# A minibinder against a Shewanella DUF3081 family protein

The binder covers a helical face of the target, a DUF3081 family protein from Shewanella, along with neighbouring strands and loops. This surface mixes nonpolar patches with charged side chains and backbone groups available for hydrogen bonding.

Target sequence: MNHAINMTQALRVYALVIDKGTKAQDSQQANTQQLNTESDDNSYCYEEMLAWSDYDGYTAYLKYNQVTLTLLFHGKYLLDYPSDAKLAAFIQKLNKLANEVK

Starting binder, 76 residues: MKKLSEEEAAEVLRKLIIEYGIFGDATPEDLKKALEKIGVDVETVKKAYDEFIKKYPELRMMAEYILELLEEIEKQ

This is the structural model for those sequences.
């Protein structure tokens, strides 16, 4: 309710991570727990933000620090977060990365 | 306007997404202006879709948004 997601910014960050990120399976990061998703094949990582899609590309995902944002068509989205504090941190990270694309 | 190969047209779609930000709250007029600046027509972009998806399946959602805007332009 107080944590509305701006879909244009989320899509901008998704495109940024796909464009500038590295494939997570090629990344030899010490903290591999960030890769414990259902679909880590072909996922990209940029500045600790993970991005991937369903095999056909119709659903997109962003993940940061245990928060997963699922992007759906027509401006819809889903959030999965363990606490309000982590959601707030996710939104701050999303905004920071969105400003890099300008 | 120059006729483009399918490969070149797929790069136009990538440009629209990455450089022009044609997704989310972009309007049909935003797309029209971007296409005029690049120098390609609607038909070229529509033909590029299949080749684009082969190269960038993870960007399908963005490409579908562009197709929806193209349909709105053609309705006018």
């Amino acid at each position: 309710m107080n944590h509305a997601i701006n879909m244009t910014q989320a899509l901008r960050v998704y495109a940024l991570v796909i464009d500038k990120g590295t494939k997570a399976q090629d990344s030899q990061q010490a903290n591999t727990q960030q890769l414990n998703t259902e679909s880590d094949d072909n996922s990209y990582c940029y500045e600790e933000m993970l991005a991937w899609s369903d095999y056909d590309g119709y659903t997109a995902y962003l993940k940061y620090n245990q928060v997963t944002l699922t992007l759906l068509f027509h401006g819809k989205y889903l959030l999965d977060y363990p606490s309000d504090a982590k959601l707030a941190a996710f939104i701050q990270k999303l905004n920071k990365l969105a400003n890099e694309v300008k | 306007m120059k006729k483009l190969s399918e490969e070149e047209a797929a790069e136009v779609l990538r440009k629209l997404i990455i450089e022009y930000g044609i997704f989310g709250d972009a309007t049909p007029e935003d797309l029209k202006k971007a296409l005029e600046k690049i120098g390609v027509d609607v038909e070229t972009v529509k033909k590029a879709y299949d080749e684009f998806i082969k190269k960038y399946p993870e960007l399908r959602m963005m490409a579908e948004y562009i197709l929806e805007l193209l349909e709105e332009i053609e309705k006018q």

All structures and binding effects described here are computed, not measured. Each step makes its replacements in the current lead, the best design so far, and is judged against it. Replacements always refer to binder residues.

## The loop before helix 4 and its neighbours

Step 1. When introduced into the starting binder, Ile18Phe + Asp25Gly + Glu58Gln is predicted to impair binding, and is dropped. Originally, binder Ile18 rests on target Ala15 and Asp19, Asp25 makes a backbone hydrogen bond to target Thr8, and loop residue Glu58 hydrogen-bonds to target Tyr14 and Tyr44. The variant cannot be placed reliably, so its contacts offer no explanation.

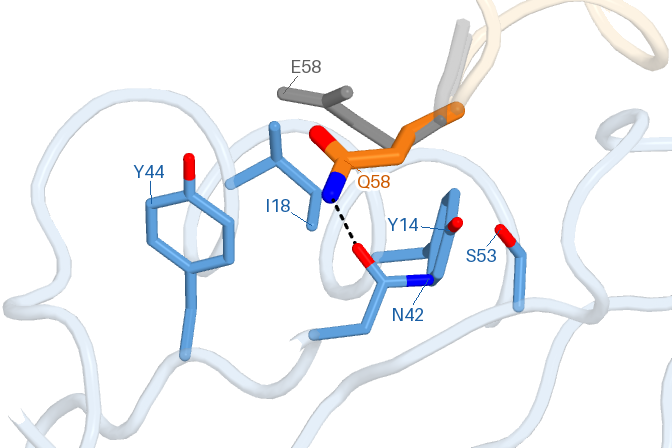
Glu58Gln near target Tyr14, Ile18 and Tyr44, with the old side chain gray, the new one orange and target residues blue. These views use one predicted model apiece and draw its polar contacts as dashes; some don't hold up in repeat predictions, and the text doesn't count them.

Step 2. The Glu58Gln + Glu64Asp variant's predicted binding roughly parallels that of the current lead, which stays. Gln58 keeps the backbone hydrogen bond to target Tyr14 and the packing on target Ile18, trading the Tyr44 bond for contact with Ser53. In helix 4, Asp64 leaves target Phe73 to hydrogen-bond with target Tyr58. An amide at 58 seems tolerable, at least in this pairing.

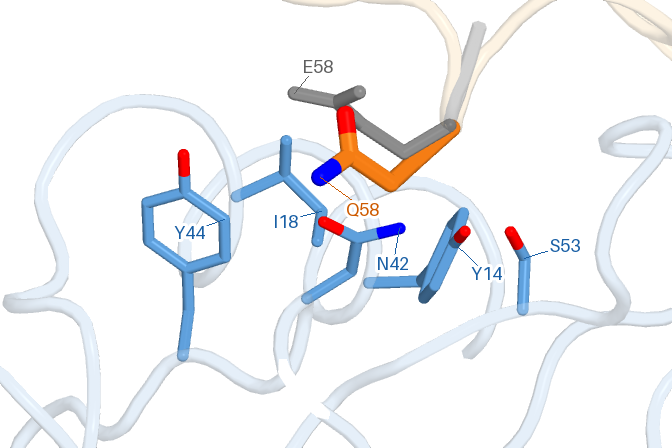
Glu58Gln beside target Tyr14, Ile18, Tyr44 and Ser53.

Step 3. Engineered into the current lead, Asp50Glu + Tyr56Lys + Glu64Asp tightens predicted binding, and all three are carried forward. Position 50, in helix 3, has no lasting target contact either way. Tyr56 had none, but the long, flexible Lys56 lies against target Ile18 and hydrogen-bonds to its backbone. Asp64 again exchanges Phe73 for target Tyr58, whose hydroxyl suits a carboxylate. Both new bonds plausibly help, though neither is tested alone.

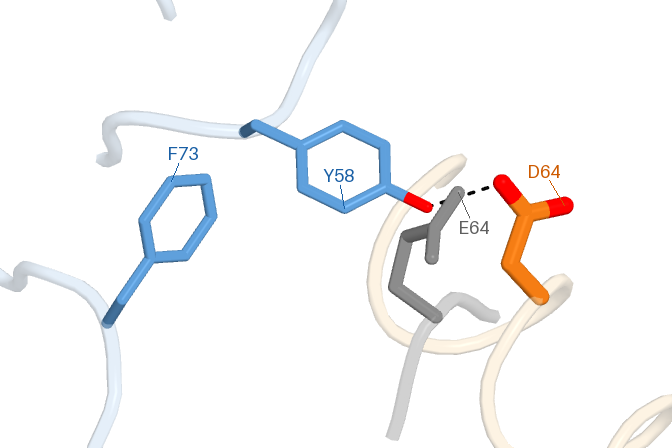
Glu64Asp with target Tyr58 and Phe73.

Step 4. Benchmarked against the current lead, Lys56Val + Asp64Ser ranks far lower for predicted binding and is discarded. Val56 only grazes target Ile18, and Ser64 hardly reaches target Tyr58. Both hydrogen bonds disappear, suggesting that these side chains lack the necessary reach or polar groups. New contacts from binder Arg60 and Met61 apparently do not compensate.

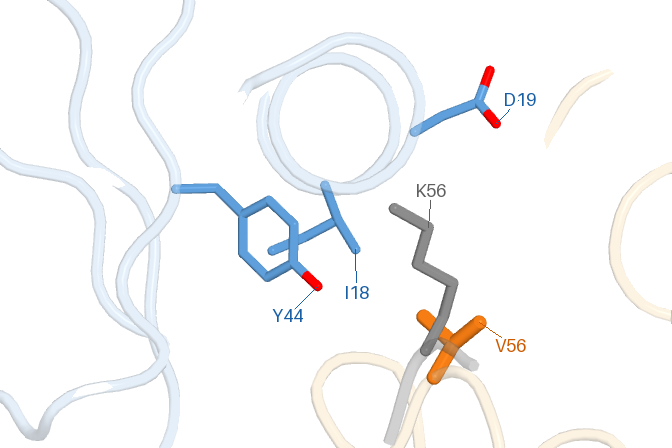
Lys56Val near target Ile18, Asp19 and Tyr44.

## Along the target helix

Step 5. In the current lead, Phe23Val + Pro28Leu is expected to improve binding, and both are kept. In the loop after helix 1, Phe23 covered target Thr8, Leu11 and Arg12; the smaller Val23 retains Leu11 and Arg12. Binder Ile18 gains a backbone hydrogen bond to Arg12, perhaps because less bulk lets the chains settle together. Position 28, in helix 2, stays off the interface, though it could act through the fold.

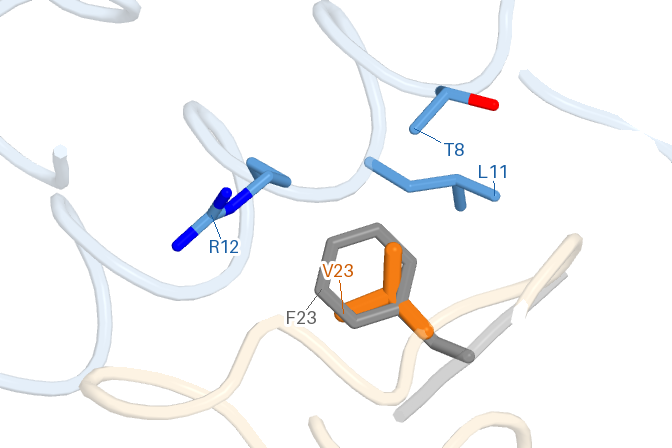
Phe23Val against target Thr8, Leu11 and Arg12.

Step 6. The Arg14Lys + Glu58Asp variant is predicted to underperform the current lead by a wide margin, and is set aside. Lys14, in helix 1, preserves arginine's salt bridge with target Asp19. Asp58 keeps its predecessor's contacts and adds a hydrogen bond to target Ser53. However, binder Lys56 and Arg60 lose their bonds to the backbone of target Ile18 and Asp56, respectively. Conserving charge while shortening side chains may still displace the neighbours.

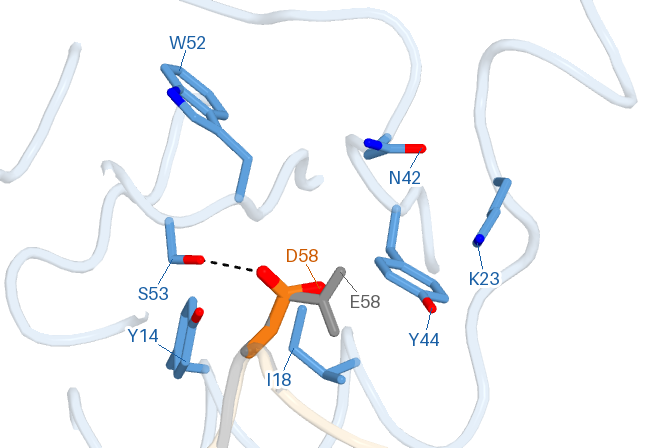
Glu58Asp among target Tyr14, Ile18, Tyr44 and Ser53.

Step 7. Built into the current lead, Gly24Arg + Lys75Ser strengthens modelled binding, giving a new lead. Gly24 had no steady contact, whereas Arg24 extends from the loop onto target Met7 and Leu11. Arginine's hydrocarbon stem can cover such nonpolar surface while its charged tip stays in water. Position 75, in helix 4, remains away from the target, so Arg24 is the likelier contributor, though it is not isolated.

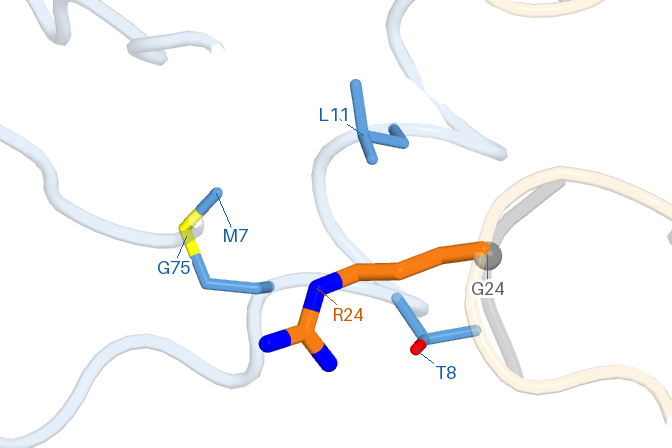
Gly24Arg with target Met7, Thr8 and Leu11.

Step 8. Compared with the current lead, Gly21Pro + Arg24Leu + Lys56Tyr ranks much lower for predicted binding and is not kept. Leu24 still covers target Met7 and Leu11, and Pro21 presses on target Arg12, which glycine only brushed. Yet binder Val23 loses Leu11 and Arg12, and binder Ile18 loses its bond to Arg12, possibly because proline reshapes the loop. Tyr56 touches target Ile18 without lysine's hydrogen bond.

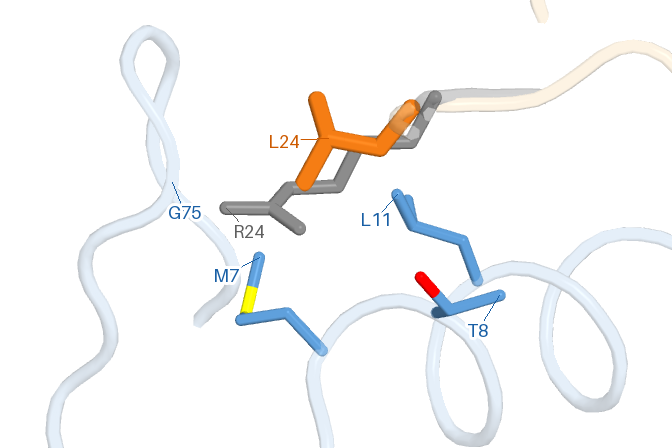
Arg24Leu over target Met7 and Leu11.

## Around target Tyr14, Ile18 and Asp19

Step 9. When introduced into the current lead, Pro57Gly + Glu58Phe + Met61Leu is predicted to impair binding severely, and is rejected. In the lead, Pro57 skims target Gly57, Glu58 engages target Tyr14, Ile18 and Ser53, and Met61 rests on target Tyr58. No dependable pose emerges for the variant. A floppier loop or an ill-fitting ring could be responsible, but that is conjecture.

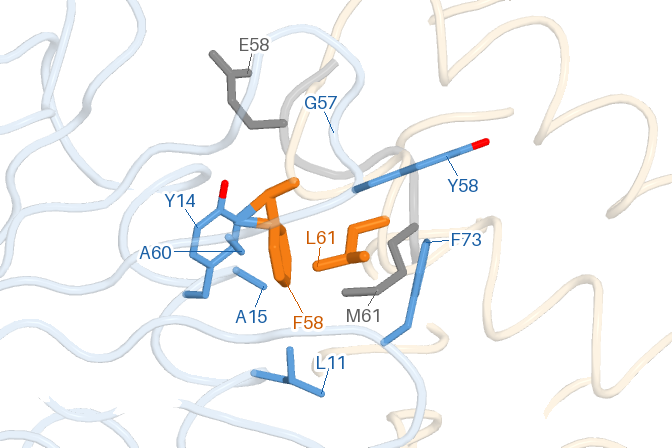
Glu58Phe and Met61Leu near target Tyr14, Gly57 and Tyr58.

Step 10. The Arg14Ala + Leu59Met variant's computed binding falls far short of the current lead's, so the lead stays. Alanine cannot form Arg14's salt bridge with target Asp19, and methionine may fit less snugly than loop residue Leu59 on target Tyr14, Ala15 and Ile18. With the variant's placement uncertain, neither idea can be checked.

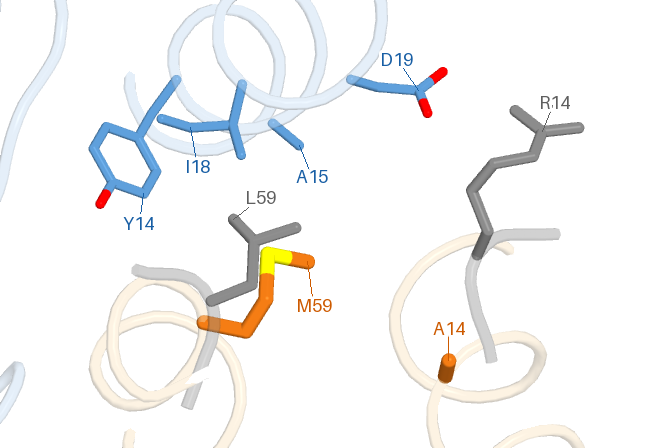
Leu59Met and Arg14Ala beside target Tyr14, Ala15, Ile18 and Asp19.

Step 11. Engineered into the current lead, Lys56Ser + Glu58Ala greatly loosens predicted binding and is dropped. Ser56 loses the bond to target Ile18 and holds no steady contact. Ala58 keeps the backbone hydrogen bond to target Tyr14 and still touches Ile18, but no longer reaches Ser53. Binder Asp64 also stops packing on target Tyr58, so trimming this loop may disturb more distant contacts.

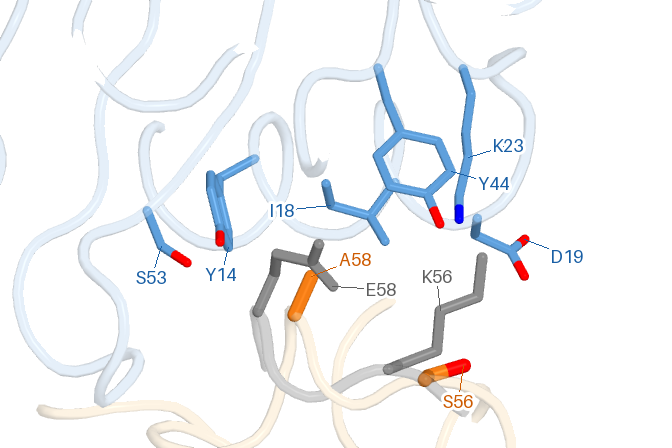
Glu58Ala and Lys56Ser near target Tyr14, Ile18 and Ser53.

Step 12. Benchmarked against the current lead, Glu6Val + Glu58Phe + Asp64Glu ranks far lower for predicted binding and goes no further. Glu6, in helix 1, had no stable target contact, while Glu58 bonded to target Tyr14 and Asp64 to target Tyr58. The variant yields no trustworthy pose. Phe58 is shared with step 9, which makes it suspect without proving it the cause.

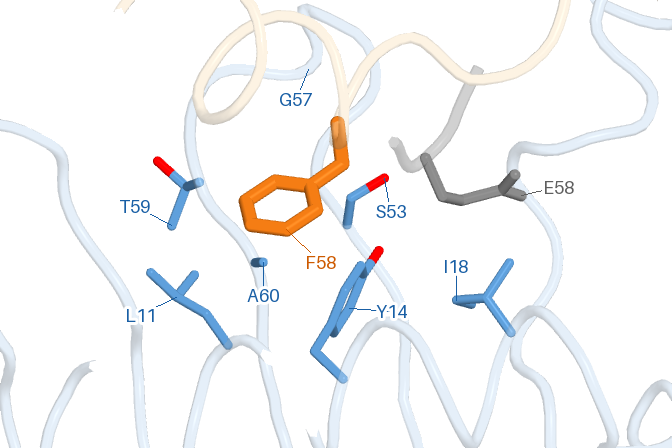
Glu58Phe near target Tyr14, Ile18 and Ser53.

Step 13. Placed in the current lead, Glu19Asp + Lys56Tyr is expected to impair binding, and is not retained. Binder position 19, in helix 1, only brushes target Arg12 before and after, now grazing Lys102 too. Tyr56 packs on target Ile18 and hydrogen-bonds to target Asp19, but gives up the bond to Ile18's backbone. That exchange may be a poor one, since backbone carbonyls near a helix's end suit lysine's positive tip.

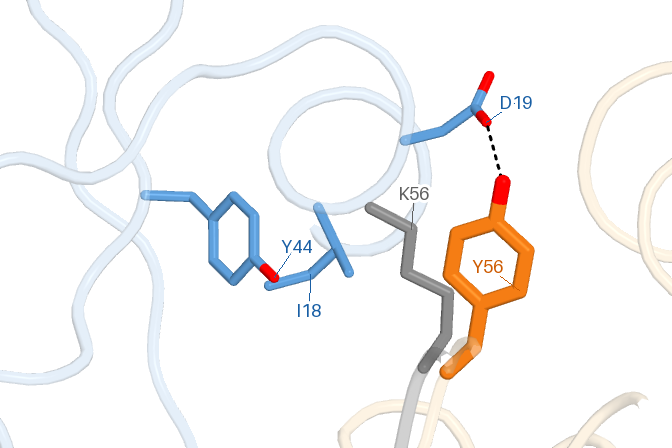
Lys56Tyr beside target Ile18 and Asp19.

## The binder's contact loops

Step 14. The Arg14Tyr + Arg24Ala + Pro57Glu variant is predicted to underperform the current lead badly, and is discarded. It removes the charge paired with target Asp19, the long side chain over target Met7 and Leu11, and a proline that may stiffen the loop near target Gly57. Its position on the target is unresolved, so these remain only candidate causes.

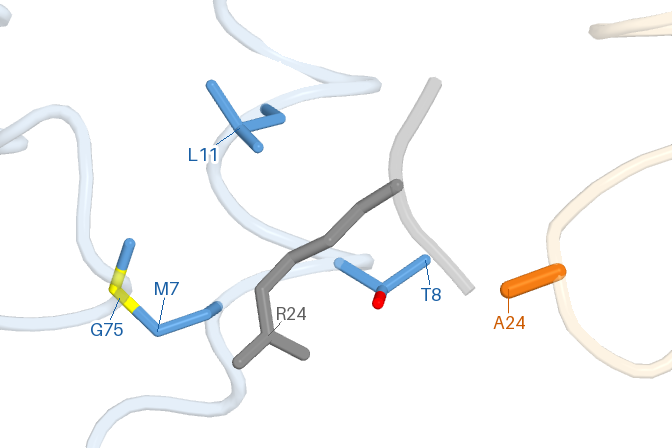
Arg24Ala near target Met7 and Leu11, with the variant laid onto the earlier design's pose.

Step 15. Built into the current lead, Lys56Arg + Pro57Val sharply loosens predicted binding, and the lead stands. Lys56 bonded to target Ile18's backbone, while Pro57 scarcely met target Gly57. No reliable complex is obtained. Arginine keeps the charge with a bulkier tip, and valine frees the backbone; either might upset the loop.

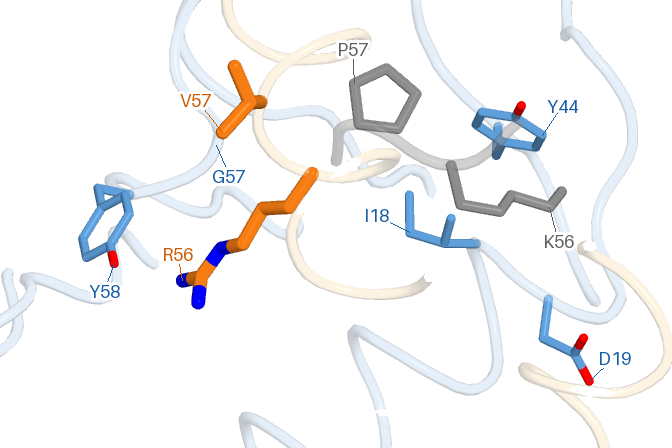
Lys56Arg and Pro57Val near target Ile18, Asp19 and Gly57, with the variant laid onto the earlier design's pose.

Step 16. Set against the current lead, Arg24Leu + Lys56Tyr + Glu58Gly ranks far lower for predicted binding and is rejected. Leu24 retains target Met7 and Leu11, and Tyr56 again swaps the bond to target Ile18 for one to Asp19. Gly58 keeps the backbone bond to target Tyr14 but loses Ile18 and Ser53, while binder Met62 leaves target Ala15. The drop exceeds that of step 13, consistent with an added cost at 24 or 58.

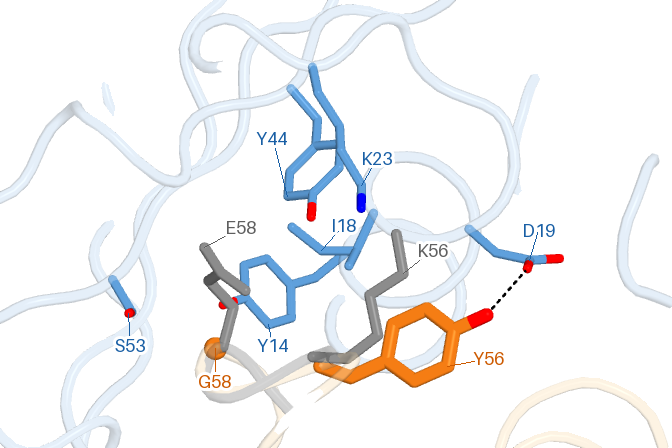
Glu58Gly and Lys56Tyr near target Tyr14, Ile18, Asp19 and Ser53.

## What the target wants

The best design is the lead from step 7, carrying Phe23Val + Gly24Arg + Pro28Leu + Asp50Glu + Tyr56Lys + Glu64Asp + Lys75Ser. It ranks far above the start for predicted binding, with a confidently modelled interface.

Final binder: MKKLSEEEAAEVLRKLIIEYGIVRDATLEDLKKALEKIGVDVETVKKAYEEFIKKKPELRMMADYILELLEEIESQ

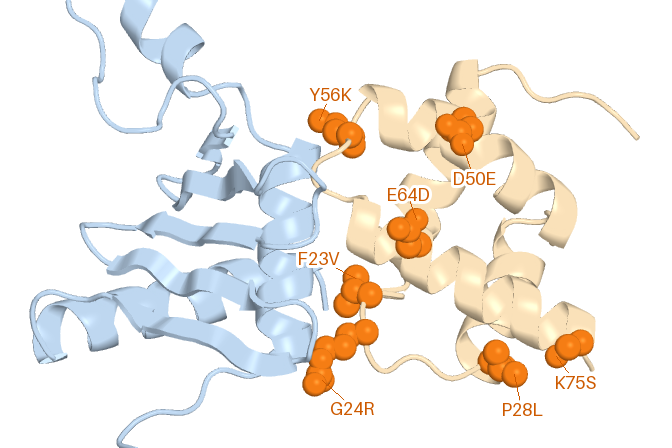
The final complex, with the target pale blue, the binder pale orange and side chains that differ from the start as orange spheres.

The predictions favor nonpolar cover along the target helix: binder Ile18, Leu59 and Met62 around target Ala15, a compact Val23 on Leu11 and Arg12, and a long Arg24 over Met7 and Leu11. They also favor polar side chains of suitable reach: Arg14 for target Asp19, Lys56 for target Ile18's backbone, and Asp64 for target Tyr58. Binder Asp25 bonds to target Thr8, Arg60 bonds to target Asp56's backbone, and Met61 rests on target Tyr58. Position 58 appears to want glutamate, or possibly glutamine, lying across target Ile18 and Ser53.

The predictions argue against replacing Arg14, Lys56 or Pro57, and against short or aromatic residues at 58. Because every step combines replacements, these preferences are inferences from recurring patterns.